Interviewer: The starting design is a nanobody against a toxin from Pseudomonadota, or possibly one domain of it.

The target sequence is: MKAIFFETTSFSATVHDYLVEDEYRRMQNHLIAHPEVRTVMPRTGGFRKMRWQDGRRSKGKGGGLRVIYYWLATECQFWMFAIYDKDELENLTRDQEKALERAISHELKLRGVI

The starting binder is: EVQLLESGGGEVQPGGSLRLSCAASGFNFSSSRMSWYRQAPGKQREWVSVIFSDGSAYYAESVKGRFTISRDNAKNTLYLQMSSLRAEDTAVYYCAKRGVEIDSADFRPVYYWGQGTLVTVKP

This is the structural model for those sequences.
């Protein structure tokens, strides 16, 4: 089926630094086919992290890309939060995890999902 | 707090060599990609080279074959070996780290810059 992709301002501003349009469409199709297979980030309220191949920048193996998103299954929606190279961001701190949880809980309450 | 401090700049004759260093602190250097940029007078800052945590390295076409980026993770130091220098290589050279700042659920890309070190290739 079809799903809807919503992008944060930061995601929209950066995604094409990493993926040309065809690659981004392939990533979206991959998410649609496998919406819940990716690892949930613990203590974030359900954010997910996906690895993706960085084919644009290099002929060798660099680090891989990471995509942070939220899957709202009841609405068939992907909320796209971040794309970055693994060498650009270490693991989140516990405070950052809590901040993600609070932000997503607040948004879900506003929309009447929880 | 990310800190980057470049050194090793100076004057050199055409065809000469210089080695730039960048001392890094305030982050996990060994797991970070690191870059060199340069800015000639009156021009925009331009990318020169990047090295990833696995040691793979990439270069702008204008410096390929003449410059070598390397890292020493034990010393938290990034290097740029420059050879066959030309007048057009005259610039302030900057060490750079790209990271992501997280505020609530906003993942913003950021660059961290050193103060720069001047390289002058004499005519």
């Amino acid at each position: 089926m079809k799903a809807i992709f919503f992008e944060t301002t930061s995601f929209s501003a950066t995604v094409h630094d990493y993926l040309v349009e065809d690659e981004y469409r392939r990533m979206q199709n991959h998410l649609i086919a496998h919406p819940e297979v990716r690892t949930v980030m613990p203590r974030t309220g359900g954010f997910r992290k996906m690895r993706w191949q960085d084919g644009r920048r290099s002929k060798g193996k660099g680090g891989g890309l990471r995509v942070i998103y939220y899957w709202l299954a009841t609405e068939c929606q992907f909320w796209m939060f971040a794309i970055y190279d693994k060498d650009e961001l270490e693991n989140l701190t516990r405070d950052q995890e809590k901040a993600l949880e609070r932000a997503i809980s607040h948004e879900l309450k506003l929309r009447g999902v929880i | 707090e990310v800190q980057l401090l470049e050194s090793g700049g100076g004057e050199v004759q055409p065809g000469g060599s210089l080695r730039l260093s960048c001392a890094a602190s305030g982050f996990n250097f060994s797991s970070s990609r690191m870059s060199w940029y340069r800015q000639a007078p009156g021009k925009q800052r331009e990318w020169v080279s990047v090295i990833f945590s696995d040691g793979s390295a990439y270069y702008a076409e204008s410096v390929k074959g003449r410059f070598t980026i390397s890292r020493d993770n034990a010393k938290n130091t990034l290097y740029l070996q420059m050879s066959s220098l030309r007048a057009e290589d005259t610039a302030v050279y900057y060490c750079a780290k790209r990271g992501v700042e997280i505020d609530s659920a906003d993942f913003r890309p950021v660059y961290y810059w050193g103060q720069g070190t001047l390289v002058t290739v004499k005519p």

With each chain numbered sequentially, rather than by an antibody scheme, how does the binder sit?

Designer: Every structure and outcome here is predicted, and none is measured. The binder's CDR3 lays V100, I102, A105 and F107 against a largely hydrophobic target surface that includes F81 and L89. Binder S31, R33, S53 and R98 make polar contacts with an acidic target loop carrying D87, E88 and E90.

Interviewer: The first mutant combines I102→Y, S104→L and F107→L in the binder. What happens?

Designer: I102 rests against target L89, L92 and Q96, while S104 grazes target A99, L100 and A103. F107 nestles among target I68, F81, A82, L89 and L100. Predicted binding is far weaker, and the mutant cannot be placed reliably. Reshaping these side chains together may spoil the hydrophobic fit, but no single substitution can take the blame.

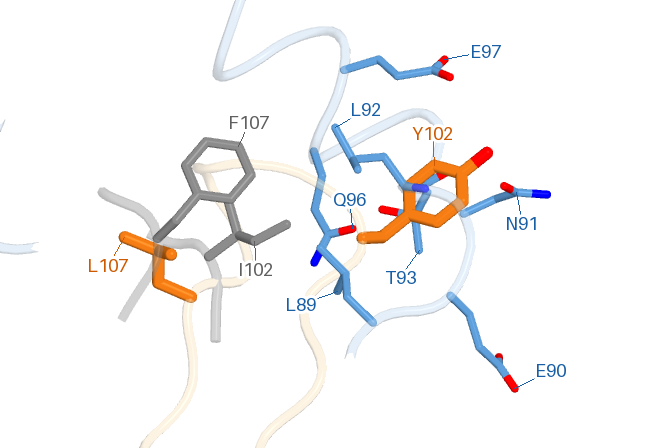
F107→L and I102→Y are overlaid on the earlier pose near target L89, L92 and Q96, with old side chains gray, new ones orange and target residues blue. In every panel, a dashed line is a polar contact in that particular model; the text counts only contacts that most of the models share.

Interviewer: What about S31→R, V100→K and A105→E together?

Designer: S31 hydrogen-bonds to target E90, and A105 touches target F81. V100 lies against target Y84 and L89 and pairs its backbone with that of target E88. This mutant ranks far lower, with no dependable binding position. Putting charges at two nonpolar contacts is a plausible cause, though the individual effects cannot be separated.

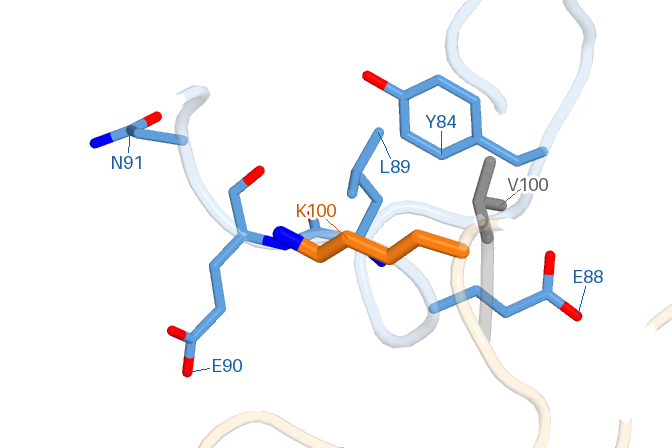
V100→K is overlaid on the earlier pose beside target Y84, E88 and L89.

Interviewer: And A105→G alone?

Designer: The alanine's methyl group sits against target F81. Without it, computed binding goes down. Glycine loses that contact and only brushes target A99, L100 and A103. Even this small piece of packing seems useful, and glycine may also loosen the loop.

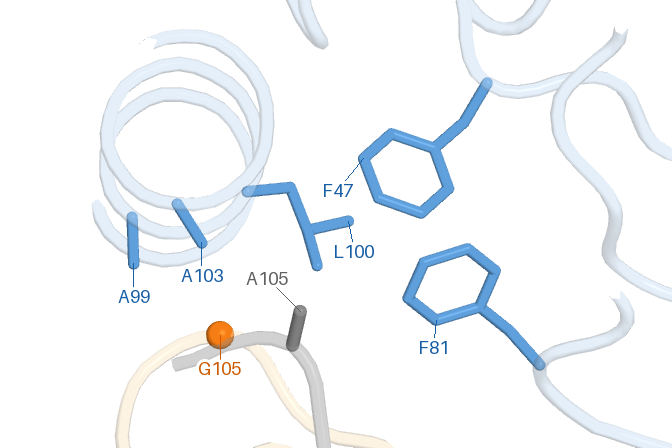
A105→G is shown with target F47, F81, A99, L100 and A103.

Interviewer: How does F107→I fare?

Designer: F107 occupies the hydrophobic patch formed by target I68, F81, A82, L89 and L100. The isoleucine mutant is a much poorer predicted binder, and its placement is uncertain. Being hydrophobic is apparently insufficient: a shorter, branched side chain probably cannot span the surface that the flat ring covers. That also fits the earlier mutant with leucine here.

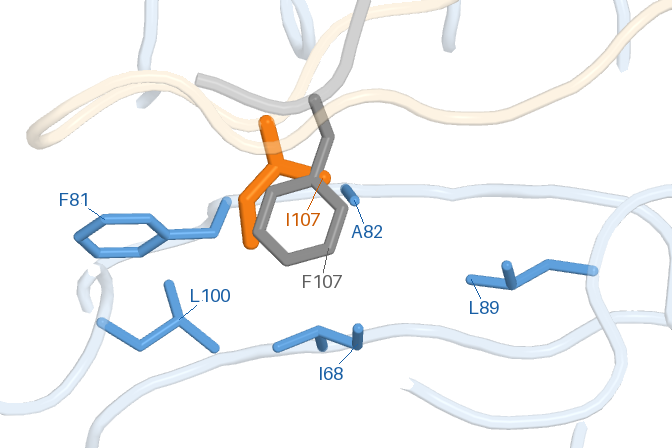
F107→I is shown among target I68, F81, A82, L89 and L100.

Interviewer: What does Y111→D do?

Designer: Y111, in CDR3, has no consistent contact with the target. The mutant ranks higher and becomes the best design so far, so D111 is carried forward. The aspartate has no consistent target partner either, so the contacts do not explain the gain.

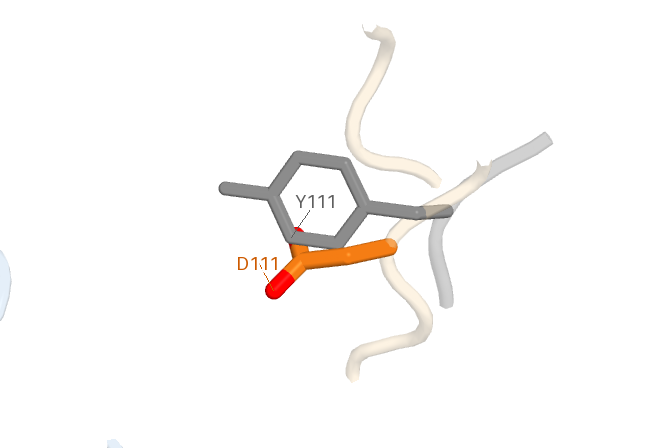
Y111→D is shown with no target residue near enough to draw.

Interviewer: On that background, what about R108→S?

Designer: R108, also in CDR3, only skims target S10. The substitution is expected to hurt. Serine gains a hydrogen bond to target S10, but elsewhere binder N28 loses its packing against target E90, and binder F52 against target G62. The new bond may not make up for a shift across the wider interface.

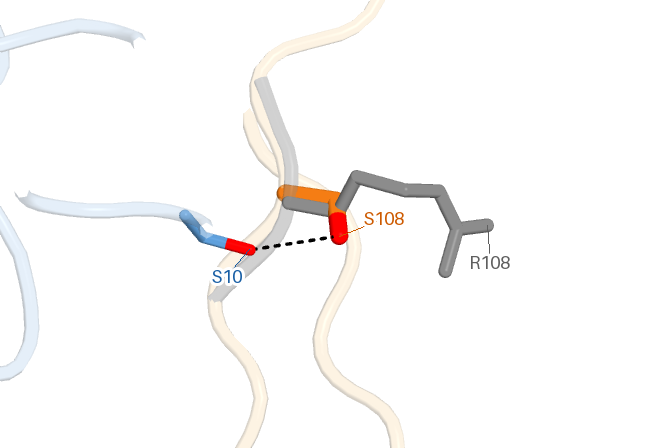
R108→S is shown beside target S10.

Interviewer: What happens with R98→N?

Designer: R98, near the start of CDR3, forms a salt bridge with target D17, hydrogen-bonds to target Y18 and leans on target E88. Computed binding goes down sharply, and no reliable arrangement emerges. Asparagine is neutral and much shorter, so it probably lacks both the charge and the reach to link the target's helix with its acidic loop.

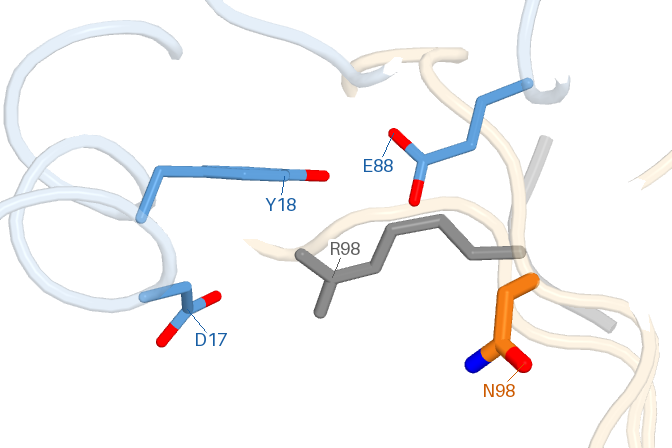
R98→N is overlaid on the earlier pose with target D17, Y18 and E88.

Interviewer: And S53→I, in CDR2?

Designer: S53 holds target D87 through backbone and side-chain hydrogen bonds. Predicted binding is much weaker with isoleucine, which scarcely reaches that aspartate. Binder R33 also loses its backbone bond to target D87, although it gains salt bridges to target D85 and D87. A bulky side chain with no hydroxyl likely disrupts a close polar fit that extra charge pairs cannot replace.

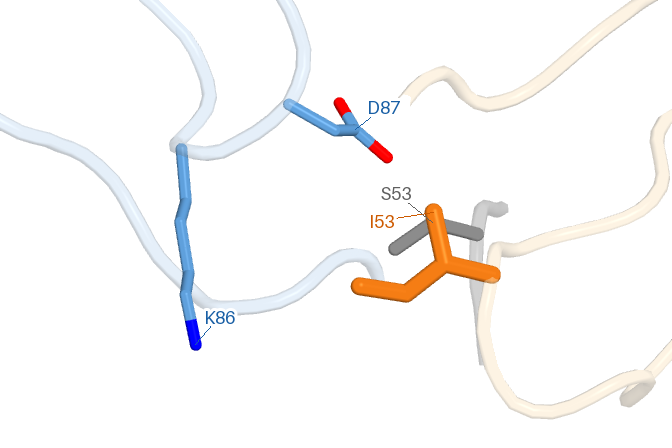
S53→I is shown next to target K86 and D87.

Interviewer: What does R108→F give?

Designer: The arginine has just its glancing contact with target S10. This mutant ranks far lower. The ring finds no steady partner, and although binder F107 gains a backbone hydrogen bond to target S10, binder N28 loses its hold on target E90 and binder R33 its backbone bond to target D87. The effect may be indirect, through the way CDR3 seats the binder.

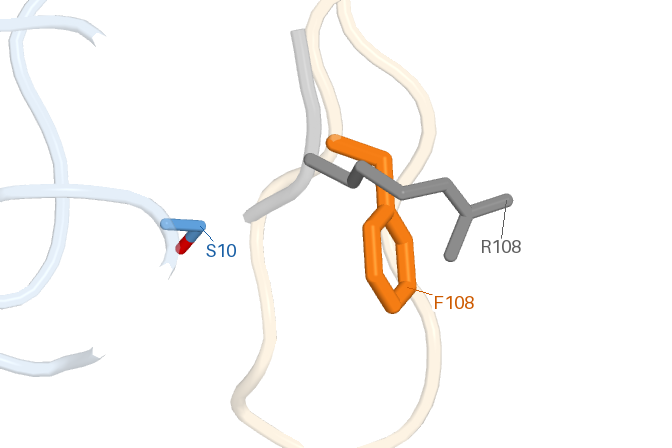
R108→F is shown near target S10.

Interviewer: How about S32→Y, in CDR1?

Designer: S32 makes only marginal contact with target D87. Computed binding goes up, and Y32 joins D111 in the best design so far. The tyrosine lies against target E88 and E90 and hydrogen-bonds to the latter, while binder S31 gains packing on that same glutamate. Tyrosine probably suits this loop because its ring can cover the glutamates' carbon stems while its hydroxyl offers a polar partner.

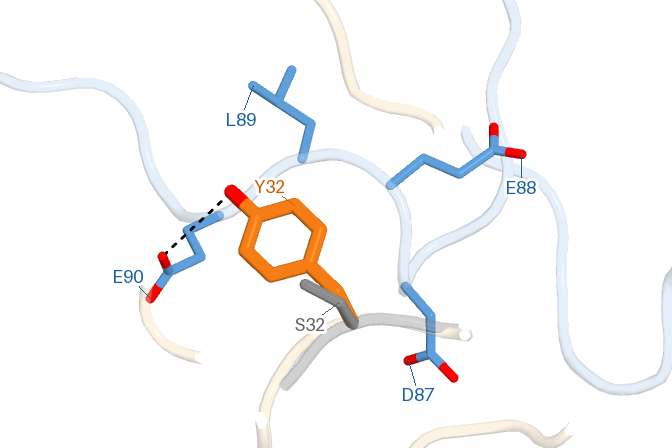
S32→Y is shown with target D87, E88, L89 and E90.

Interviewer: What is the effect of S53→G?

Designer: S53 still makes its hydrogen bonds to target D87. Glycine gives a far poorer predicted binder. It keeps no stable target contact, and binder R33 again loses its backbone bond to target D87, despite new salt bridges from binder R33 to target D85 and binder R98 to target E88. Since both a larger and a smaller residue lose ground, serine's hydrogen bonding is likely what matters.

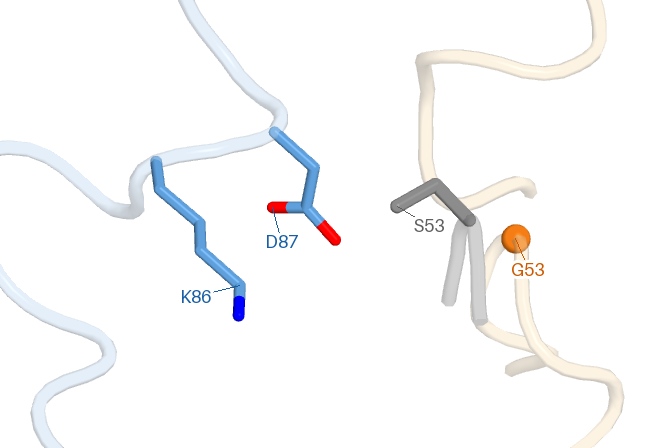
S53→G is shown beside target K86 and D87.

Interviewer: And G99→S?

Designer: G99, in CDR3, lightly touches target E88. Predicted binding is about the same, so the best design so far keeps glycine. Serine makes the same faint contact, suggesting that a small side chain fits here but adds little.

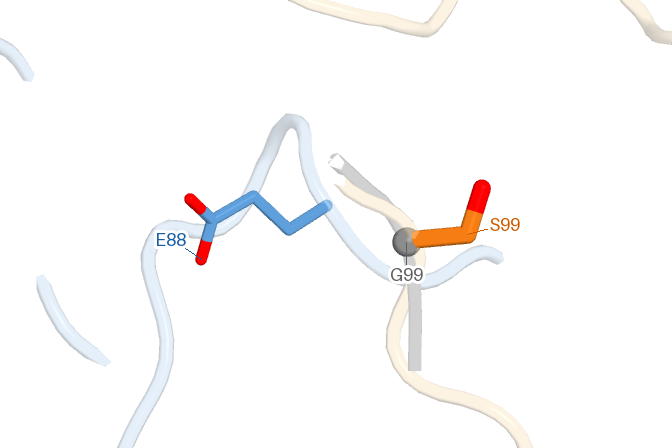
G99→S is shown next to target E88.

Interviewer: What happens when N28→T, F52→Y and G99→S come together?

Designer: N28, in CDR1, packs against and hydrogen-bonds to target E90. F52, in CDR2, rests on target D85 and D87, and G99 grazes target E88. Predicted binding is stronger, and all three substitutions enter the best design so far.

Y52 now lies against target R57 and D85, while T28 only brushes target E90 and S99 target E88. Binder R33 shifts its packing from target E88 to D85. Tyrosine's more polar ring may suit its charged neighbors, but its effect is not separated from that of T28, and G99→S alone makes little difference.

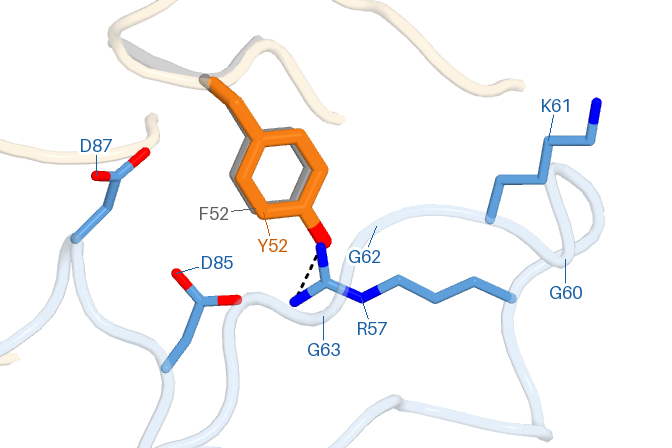
F52→Y is shown with nearby target residues, including R57, D85 and D87.

Interviewer: What about S31→T?

Designer: S31 now sits against target E90. The mutant ranks about level, and serine stays. Threonine has only slight contact with target D87 and E90, so close packing at this position seems to contribute little.

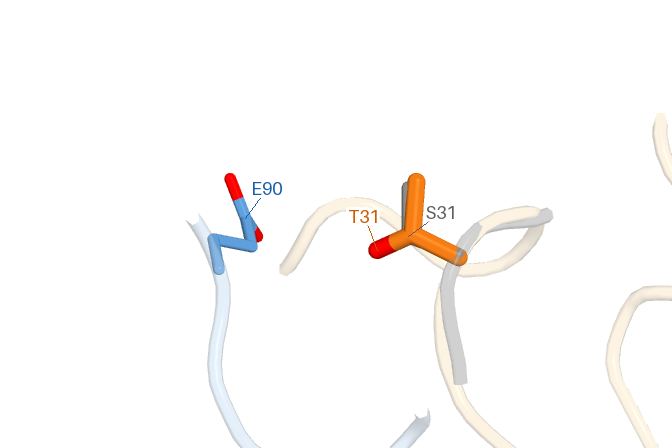
S31→T is shown beside target E90.

Interviewer: How does R108→Q fare?

Designer: R108 still just skims target S10. The substitution is expected to hurt greatly. Glutamine keeps that faint contact, while binder R33 gains packing on target E88, and binder Y52 gains a hydrogen bond to target D85 and packing on target K86. These contacts do not explain the drop. Serine, phenylalanine and glutamine all remove a positive charge, so arginine may contribute through longer-range attraction or by supporting the loop's shape.

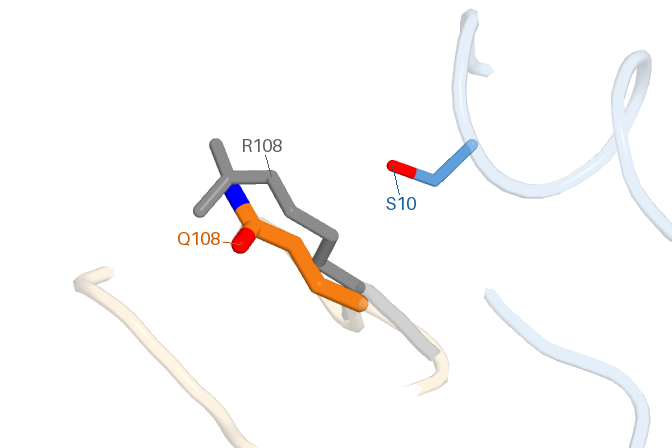
R108→Q is shown with target S10.

Interviewer: And Y32→Q?

Designer: Y32 covers target E88 and E90, with a hydrogen bond to the latter. Computed binding goes down. Glutamine only grazes target D87, E88 and E90, although binder R33 gains packing on target E88 and binder Y58 on target S58. Like the original serine, it is polar but has no ring, which suggests that the broad aromatic surface matters.

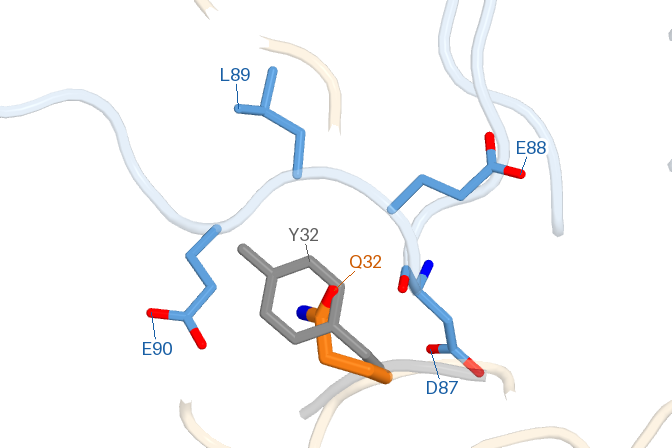
Y32→Q is shown near target D87, E88, L89 and E90.

Interviewer: Which design comes out best overall?

Designer: The one carrying N28→T, S32→Y, F52→Y, G99→S and Y111→D. It ranks far higher than the start, and its interface is predicted with confidence.

Its sequence is: EVQLLESGGGEVQPGGSLRLSCAASGFTFSSYRMSWYRQAPGKQREWVSVIYSDGSAYYAESVKGRFTISRDNAKNTLYLQMSSLRAEDTAVYYCAKRSVEIDSADFRPVDYWGQGTLVTVKP

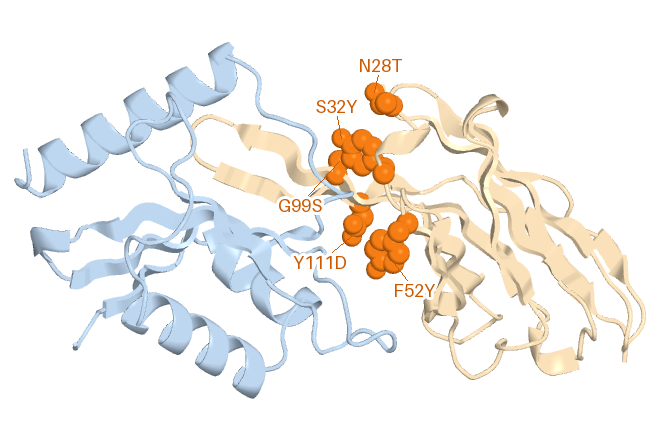
The whole final complex is shown with the target pale blue, the binder pale orange and the side chains that differ from the start as orange spheres.

Interviewer: So what does this target want from a binder?

Designer: The predictions favor a well-fitted hydrophobic CDR3 beside a precise polar grip on the acidic loop. On the binder, that means an aromatic F107 against target F81 and L89, a methyl group at A105, and probably nonpolar V100 and I102, which change only in combined mutants.

For the polar grip, they favor a long, positive R98 reaching target D17, a small hydrogen-bonding S53 at target D87, and Y32 across target E88 and E90. Binder R33 adds salt bridges and a backbone bond to target D87, whose loss accompanies several large drops. R108 and D111 are preferred for reasons the contacts leave open, while Y52 is supported only as part of a combination.

They disfavor trading the ring at binder position 107 for a branched side chain, replacing S53, R98 or R108, and possibly putting charges on the hydrophobic face. A new hydrogen bond or salt bridge is not enough to raise predicted binding when the established fit is lost.